Shaping a nanobody against ribonuclease VapC

The target, ribonuclease VapC from Luteitalea: MTTPVHLDTSFLVRSVCPENVEAASLLEWLEQGRPVMISAMVWAEFLCGPLTDGQRTLAMQVVGEPVAVGGREAELAARLYNTSGRRRGSLADCLIAAAAIEGGAPLATADNSFARFADAGLLLA

The starting binder, a 120-residue nanobody: QVQLVETGGGLVQAGGSLRLSCAASGNTSNFIAMGWFRQAPGKQRELVAAIWIVGMEIYADSVKGRFTISRDNTKGSVYLQMNSLKPEDTAVYYCAAIERGPGRVVKSYWGRGTQVTVSS

The site centred on two helical stretches of VapC, one carrying Leu27, Leu30 and Glu31, the other Leu58, Gln61 and Val62. The nanobody met them with its binding loops, chiefly CDR2 and CDR3, and with part of its framework. Numbering is sequential along each chain and follows no antibody scheme.

All structures and binding effects here were computed, not measured, and may be mistaken. Each round made one or more swaps in the best design so far, the incumbent.

1. With Arg100Leu and Arg104Asn in CDR3, the predicted interaction was undisturbed. Arg100 had hydrogen bonded to the backbone of target Gln61 and Val62, while Arg104 had touched target Met37 and bonded to the Glu65 backbone. The leucine simply rested on Val62, and the asparagine only grazed the surface. Contacts also shifted elsewhere, perhaps offsetting the lost bonds. The starting design stayed.

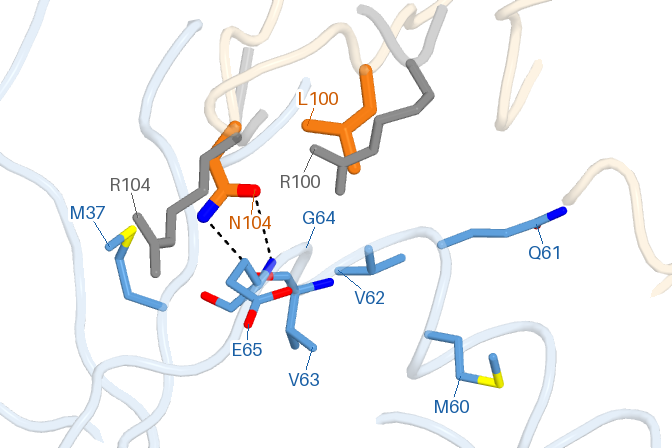
Arg100Leu and Arg104Asn near target Met37, Gln61, Val62 and Glu65, with old side chains gray, new ones orange and target residues blue. In every panel, a dashed line is a polar contact in that particular model; the description keeps to bonds found in a majority of the models.

2. From what the model said, Val106Thr in CDR3 likely enhanced binding. Valine had leaned on target Leu30, and threonine kept that contact while adding a hydrogen bond to the Leu30 backbone. Threonine is nearly valine's shape, with a hydroxyl replacing one methyl, so it probably gained the bond at little cost in fit. This became the incumbent.

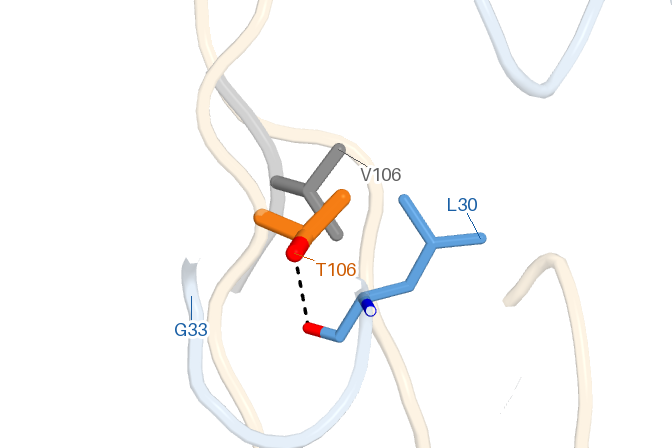
Val106Thr beside target Leu30 and Gly33.

3. Ile58Arg in CDR2 was likely a major setback. The isoleucine had lain against target Ala23 and Leu27, and with arginine the nanobody could not be placed reliably. A long, charged side chain plausibly suited this nonpolar patch poorly. The swap was dropped.

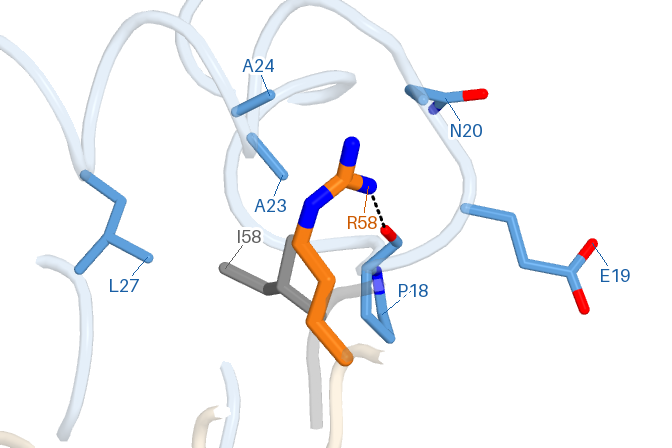
Ile58Arg near target Pro18, Ala23, Ala24 and Leu27.

4. The CDR1 variant Ile32Tyr showed a large loss in predicted affinity. Isoleucine had touched target Gln61, whereas tyrosine lay against target Leu30 instead. The ring may have been too bulky for the original space, though the change of partner alone hardly explained so steep a fall. The incumbent held.

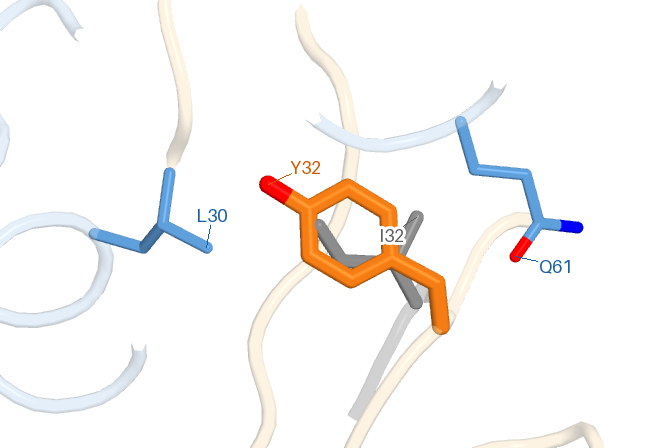
Ile32Tyr with target Leu30 and Gln61.

5. Due to Ile32Asn, the predicted interaction was badly undermined. Where isoleucine had met target Gln61, there was now no dependable binding arrangement to inspect. Asparagine is close to isoleucine in size but polar, so bulk was probably not the only thing that mattered here. Ile32 stayed.

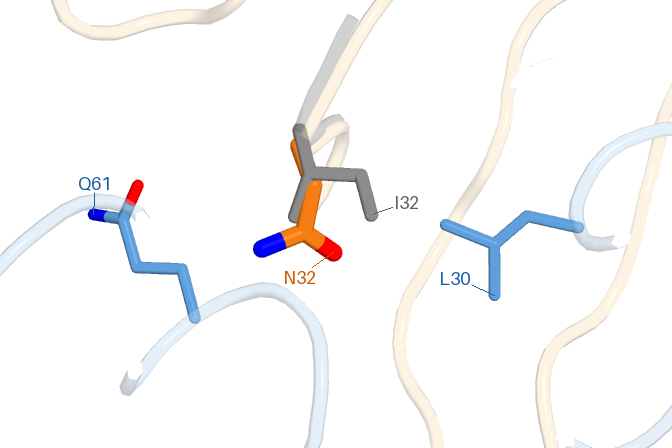
Ile32Asn with target Leu30 and Gln61.

6. According to the model, Ala50Leu in CDR2 likely diminished binding sharply. Alanine's lone methyl had sat against target Leu27, and the leucine variant yielded no trustworthy complex. The two surfaces were probably too close here to admit three more carbons, even hydrophobic ones. Alanine was retained.

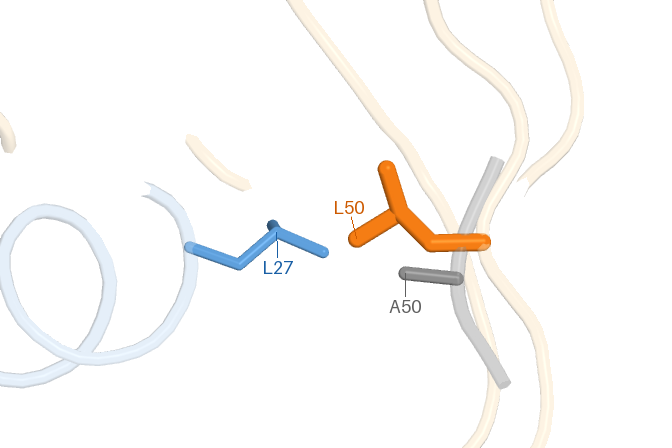
Ala50Leu next to target Leu27.

7. Trp52Tyr in CDR2 was likely an improvement. Tryptophan had covered target Leu27, Leu30, Leu58 and Val62, and tyrosine kept the leucines but gave up Val62. The smaller ring may have settled more comfortably between the helices, although the contacts alone did not explain the gain. Tyr52 joined Thr106 in the incumbent.

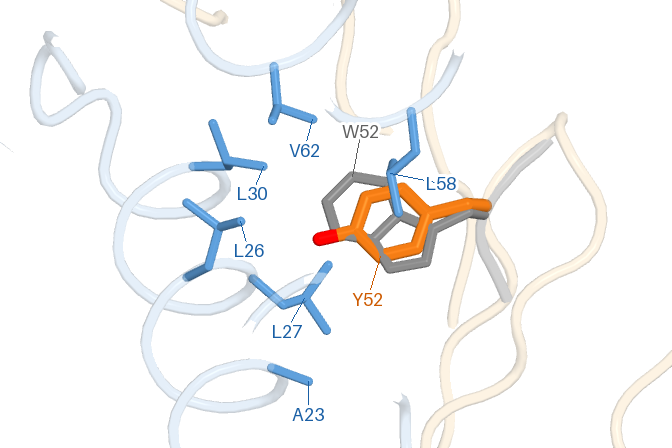
Trp52Tyr among target Leu27, Leu30, Leu58 and Val62.

8. Val54Ile in CDR2 with Arg104Gly in CDR3 left predicted affinity about level. Binder position 54 moved from target Thr57 to target Gly54 and Leu58. Arg104 had touched target Met37 and Glu65 and bonded to the backbone of Glu65 and Pro66, while glycine merely brushed target Val62 and Gly64. As in round 1, the arginine seemed dispensable despite its hydrogen bonds. Neither swap was kept.

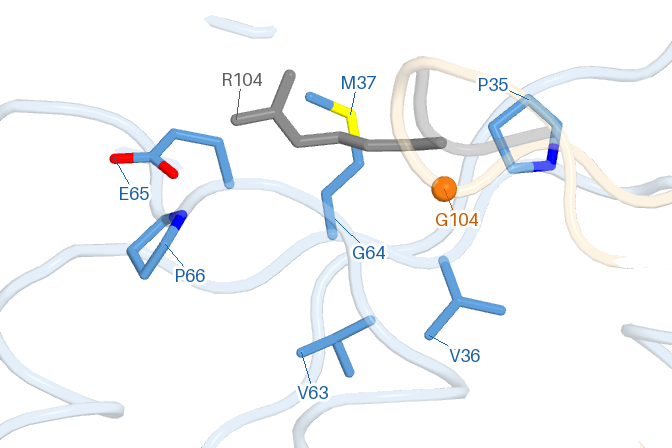
Arg104Gly near target Met37, Gly64, Glu65 and Pro66.

9. Ile32Leu left the modelled interaction essentially undisturbed. Leucine rested on target Gln61 as isoleucine had, though binder Met56 lost touch with target Cys17. Set beside tyrosine and asparagine, this suggested that the position preferred a medium-sized aliphatic side chain and cared less about its branching. The incumbent was unchanged.

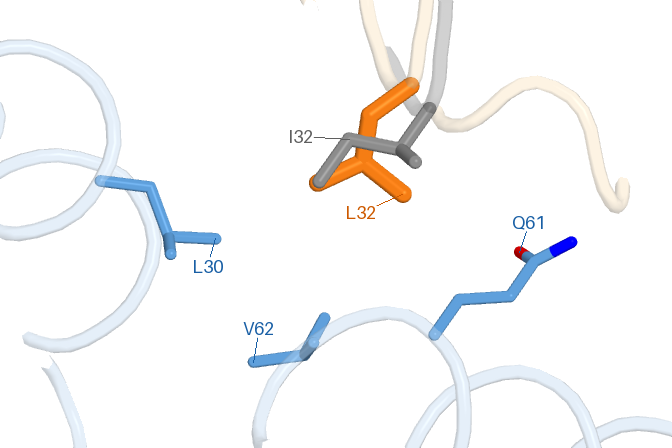
Ile32Leu with target Leu30, Gln61 and Val62.

10. The model indicated that Ser108Tyr in CDR3 likely weakened binding a great deal. Serine had hydrogen bonded to the backbone of target Glu31, and the variant found no convincing position on VapC. Tyrosine also has a hydroxyl, but carries it beyond a large ring that probably could not fit so near the helix. The swap was discarded.

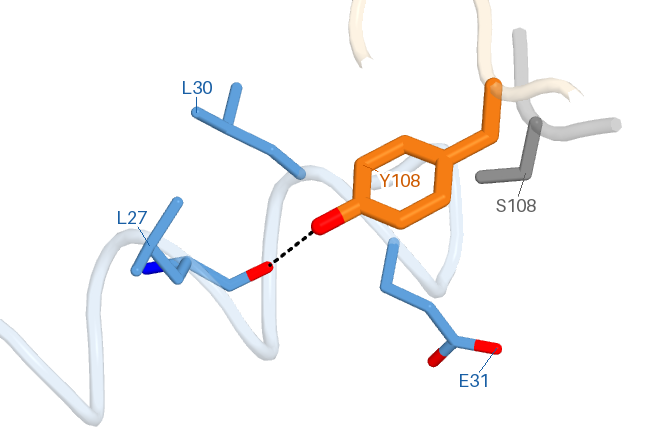
Ser108Tyr beside target Leu27, Leu30 and Glu31.

11. Ile98Tyr in CDR3 was likely a severe setback. Isoleucine had contacted target Leu27, Leu30 and Glu31, and tyrosine no longer reached Leu27. Binder Tyr52 also lost Leu27, while binder Thr106 and Ser108 lost their bonds to the target backbone. The ring seemed to have pushed its neighbours out of place, and Ile98 stayed.

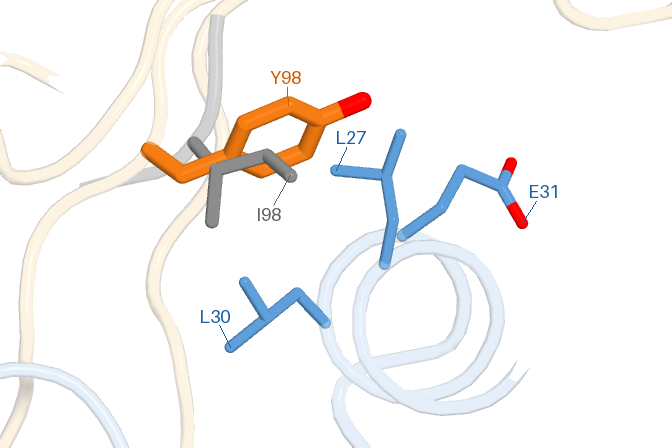
Ile98Tyr against target Leu27, Leu30 and Glu31.

12. The variant combining Ile32Leu, Arg100Lys and Arg104Leu came out near parity in predicted affinity. Leu32 kept target Gln61 and added Val62. Lys100 leaned on Gln61 without arginine's bonds to the target Met60 and Gln61 backbone, and Leu104 likewise gave up backbone bonds, lying against target Pro35, Met37 and Gly64. Packing may have made up for the lost hydrogen bonds, but the incumbent remained.

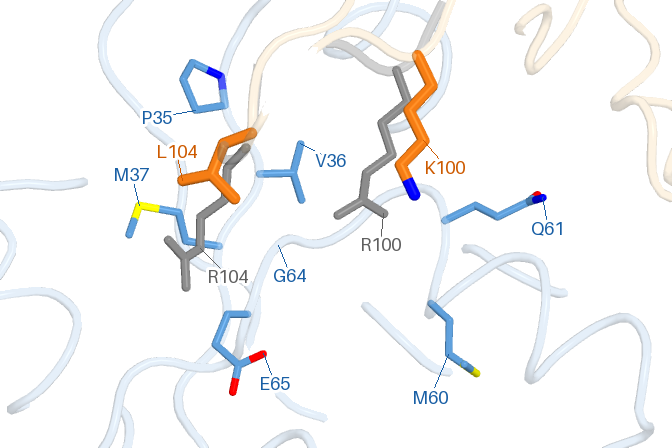
Arg100Lys and Arg104Leu near target Pro35, Met37, Gln61 and Gly64.

13. Due to Ile32Val, Ile98Val and Thr106Ala together, the computed interaction was greatly weakened. Val32 still touched target Gln61, but Val98 lost target Leu27 and Leu30, keeping only Glu31. Ala106 touched Leu30 without a hydrogen bond, and binder Tyr52 lost that leucine. Trimming three side chains probably left the centre underfilled, though no single swap could be blamed. All were dropped.

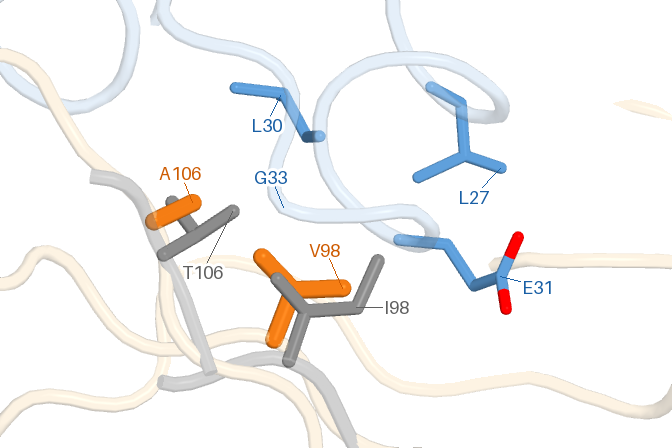
Ile98Val and Thr106Ala with target Leu27, Leu30 and Glu31.

14. By the model's account, Arg104Asn with Ser108Thr likely enhanced binding. Asn104 stayed on target Met37 and bonded to the target backbone at Val63 instead of Glu65 and Pro66. Thr108 preserved serine's bond to the target Glu31 backbone and also nestled against that residue, plausibly through its extra methyl. Binder Arg100 gained packing and a backbone bond at target Val62. The credit could not be divided, and both swaps entered the incumbent.

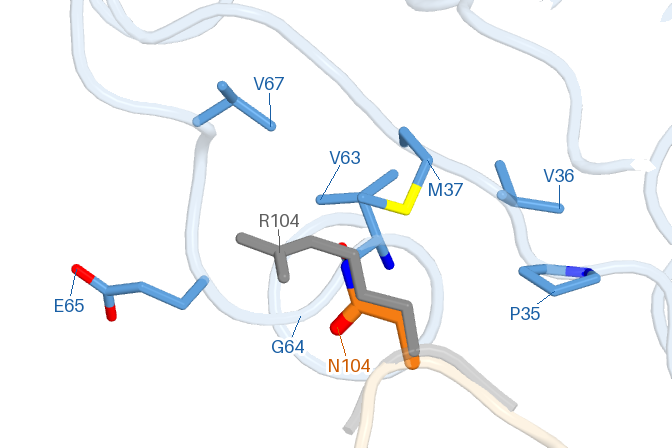
Arg104Asn near target Met37, Val63, Gly64 and Glu65.

15. Ile32Gln with Ile58Gln was likely a large step backward. Both glutamines bonded to the target backbone, Gln32 at Gln61 and Gln58 at Ala23. Yet position 32 lost its packing on Gln61, and position 58 its packing on target Ala23 and Ala24, keeping Leu27. Binder Tyr52 also came away from target Leu27 and Leu30. The new bonds apparently could not repay the lost nonpolar contact, and both isoleucines stayed.

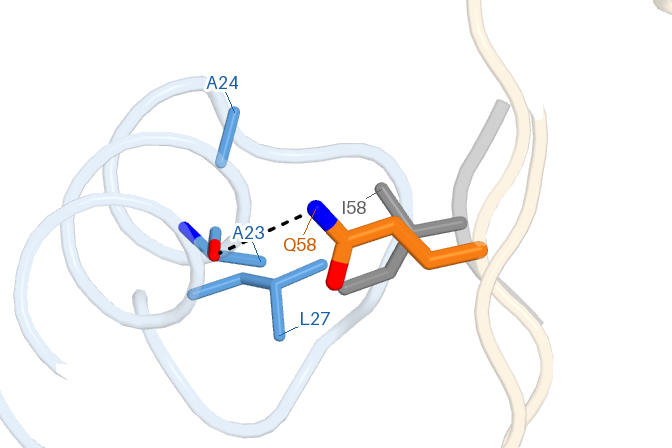
Ile58Gln beside target Ala23, Ala24 and Leu27.

16. The variant with Met56Leu, Ile58Lys and Ile98Thr suffered a heavy loss in predicted affinity. Met56 in CDR2 had spanned target Val16, Cys17, Pro18 and Leu58. Binder Ile58 had covered target Ala23, Ala24 and Leu27, and Ile98 target Leu30 and Glu31. No reliable complex emerged, so the cost of adding charge and polarity to these patches remained a guess. The incumbent stood.

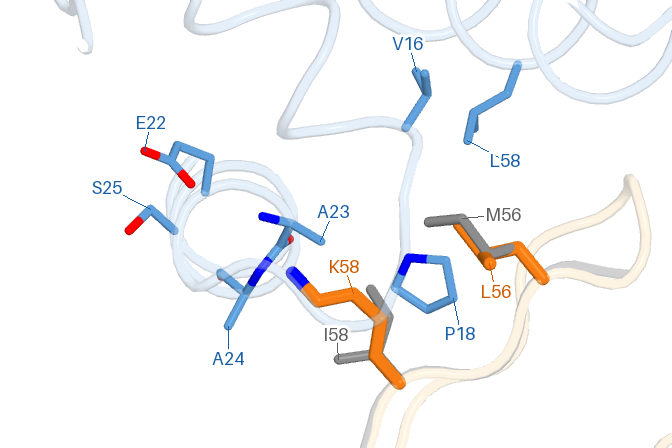
Met56Leu and Ile58Lys laid onto the earlier design's pose, near target Val16, Pro18, Ala23 and Ala24.

17. With Tyr52Arg, Val54Thr and Ile98Phe, the predicted interaction was deeply undermined. The original residues had covered the target's central leucines along with Thr57 and Glu31, and the variant's placement was too uncertain to read. A charge among the leucines or another ring at binder position 98 could have been responsible. None of the three was carried forward.

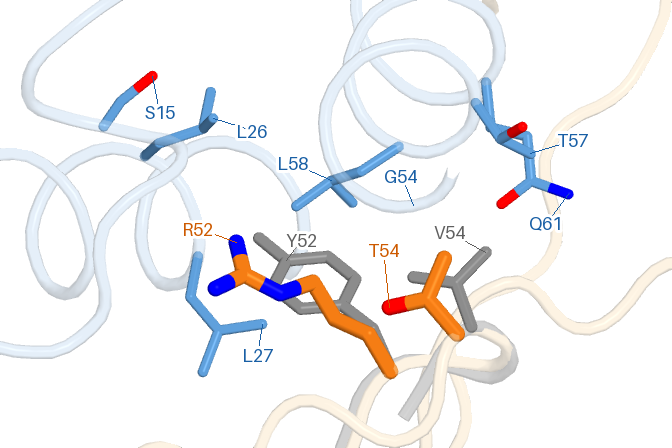
Tyr52Arg and Val54Thr laid onto the earlier design's pose, near target Leu27, Thr57 and Leu58.

18. From what the model said, Ile53Ala in CDR2 with Arg100Leu and Val105Leu in CDR3 likely enhanced binding. Position 53 had no lasting target contact before or after. Leu100 rested on target Gln61, giving up arginine's backbone bonds to Gln61 and Val62, and Leu105 reached target Pro35 where valine had held nothing steadily. Binder Val54 lost target Leu58, and binder Asn104 lost target Met37. The new nonpolar contact with proline may have helped, but it was not tested alone. All three were kept.

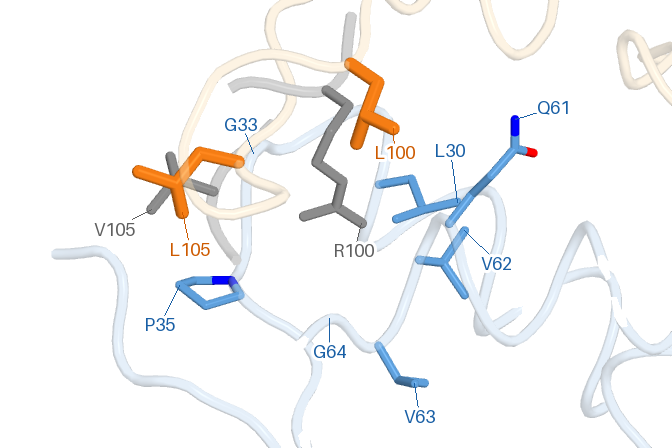
Arg100Leu and Val105Leu near target Pro35, Gln61 and Val62.

The round 18 design was the best overall, predicted to bind far better than the start and with a confidently modelled interface. It carried Trp52Tyr, Ile53Ala, Arg100Leu, Arg104Asn, Val105Leu, Val106Thr and Ser108Thr.

Its sequence: QVQLVETGGGLVQAGGSLRLSCAASGNTSNFIAMGWFRQAPGKQRELVAAIYAVGMEIYADSVKGRFTISRDNTKGSVYLQMNSLKPEDTAVYYCAAIELGPGNLTKTYWGRGTQVTVSS

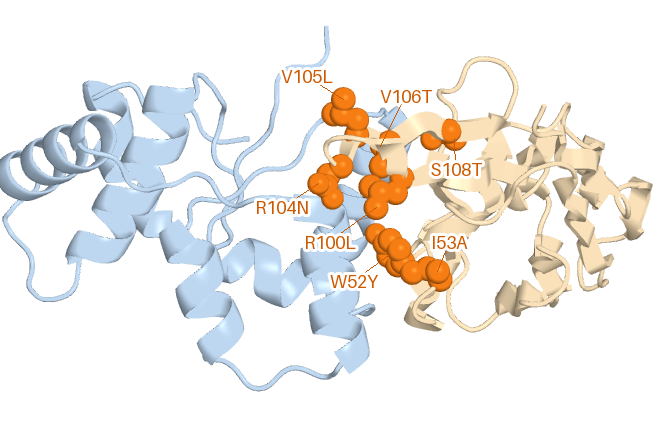
The whole final complex, with VapC pale blue, the nanobody pale orange and side chains that differ from the start as orange spheres.

For this target, the predictions favored a closely fitted, largely nonpolar cover over VapC's Leu27, Leu30 and Leu58. On the binder, that meant tyrosine in preference to tryptophan at 52, a small alanine at 50 and isoleucines at 58 and 98. Binder Val54 and Met56 extended the cover, while framework Phe37, Leu47 and Trp110 lay along the target helix from Ala24 to Glu31.

Beside that centre, the predictions favored short hydroxyl side chains, with binder threonines at 106 and 108 both packing against the target and bonding to its backbone at Leu30 and Glu31. Binder positions 100 and 104 were more forgiving and did not need arginine, and the best combination had Leu100, Asn104 and Leu105. Position 32 fared best as isoleucine or leucine, although it was not among the final contacts.

The binder changes to avoid, by these predictions, were added bulk at 50, large rings at 32, 98 or 108, a polar amide at 32 and positive charge at 58. Shrinking several interface side chains at once was also disfavored, as was giving up central hydrophobic packing for new hydrogen bonds.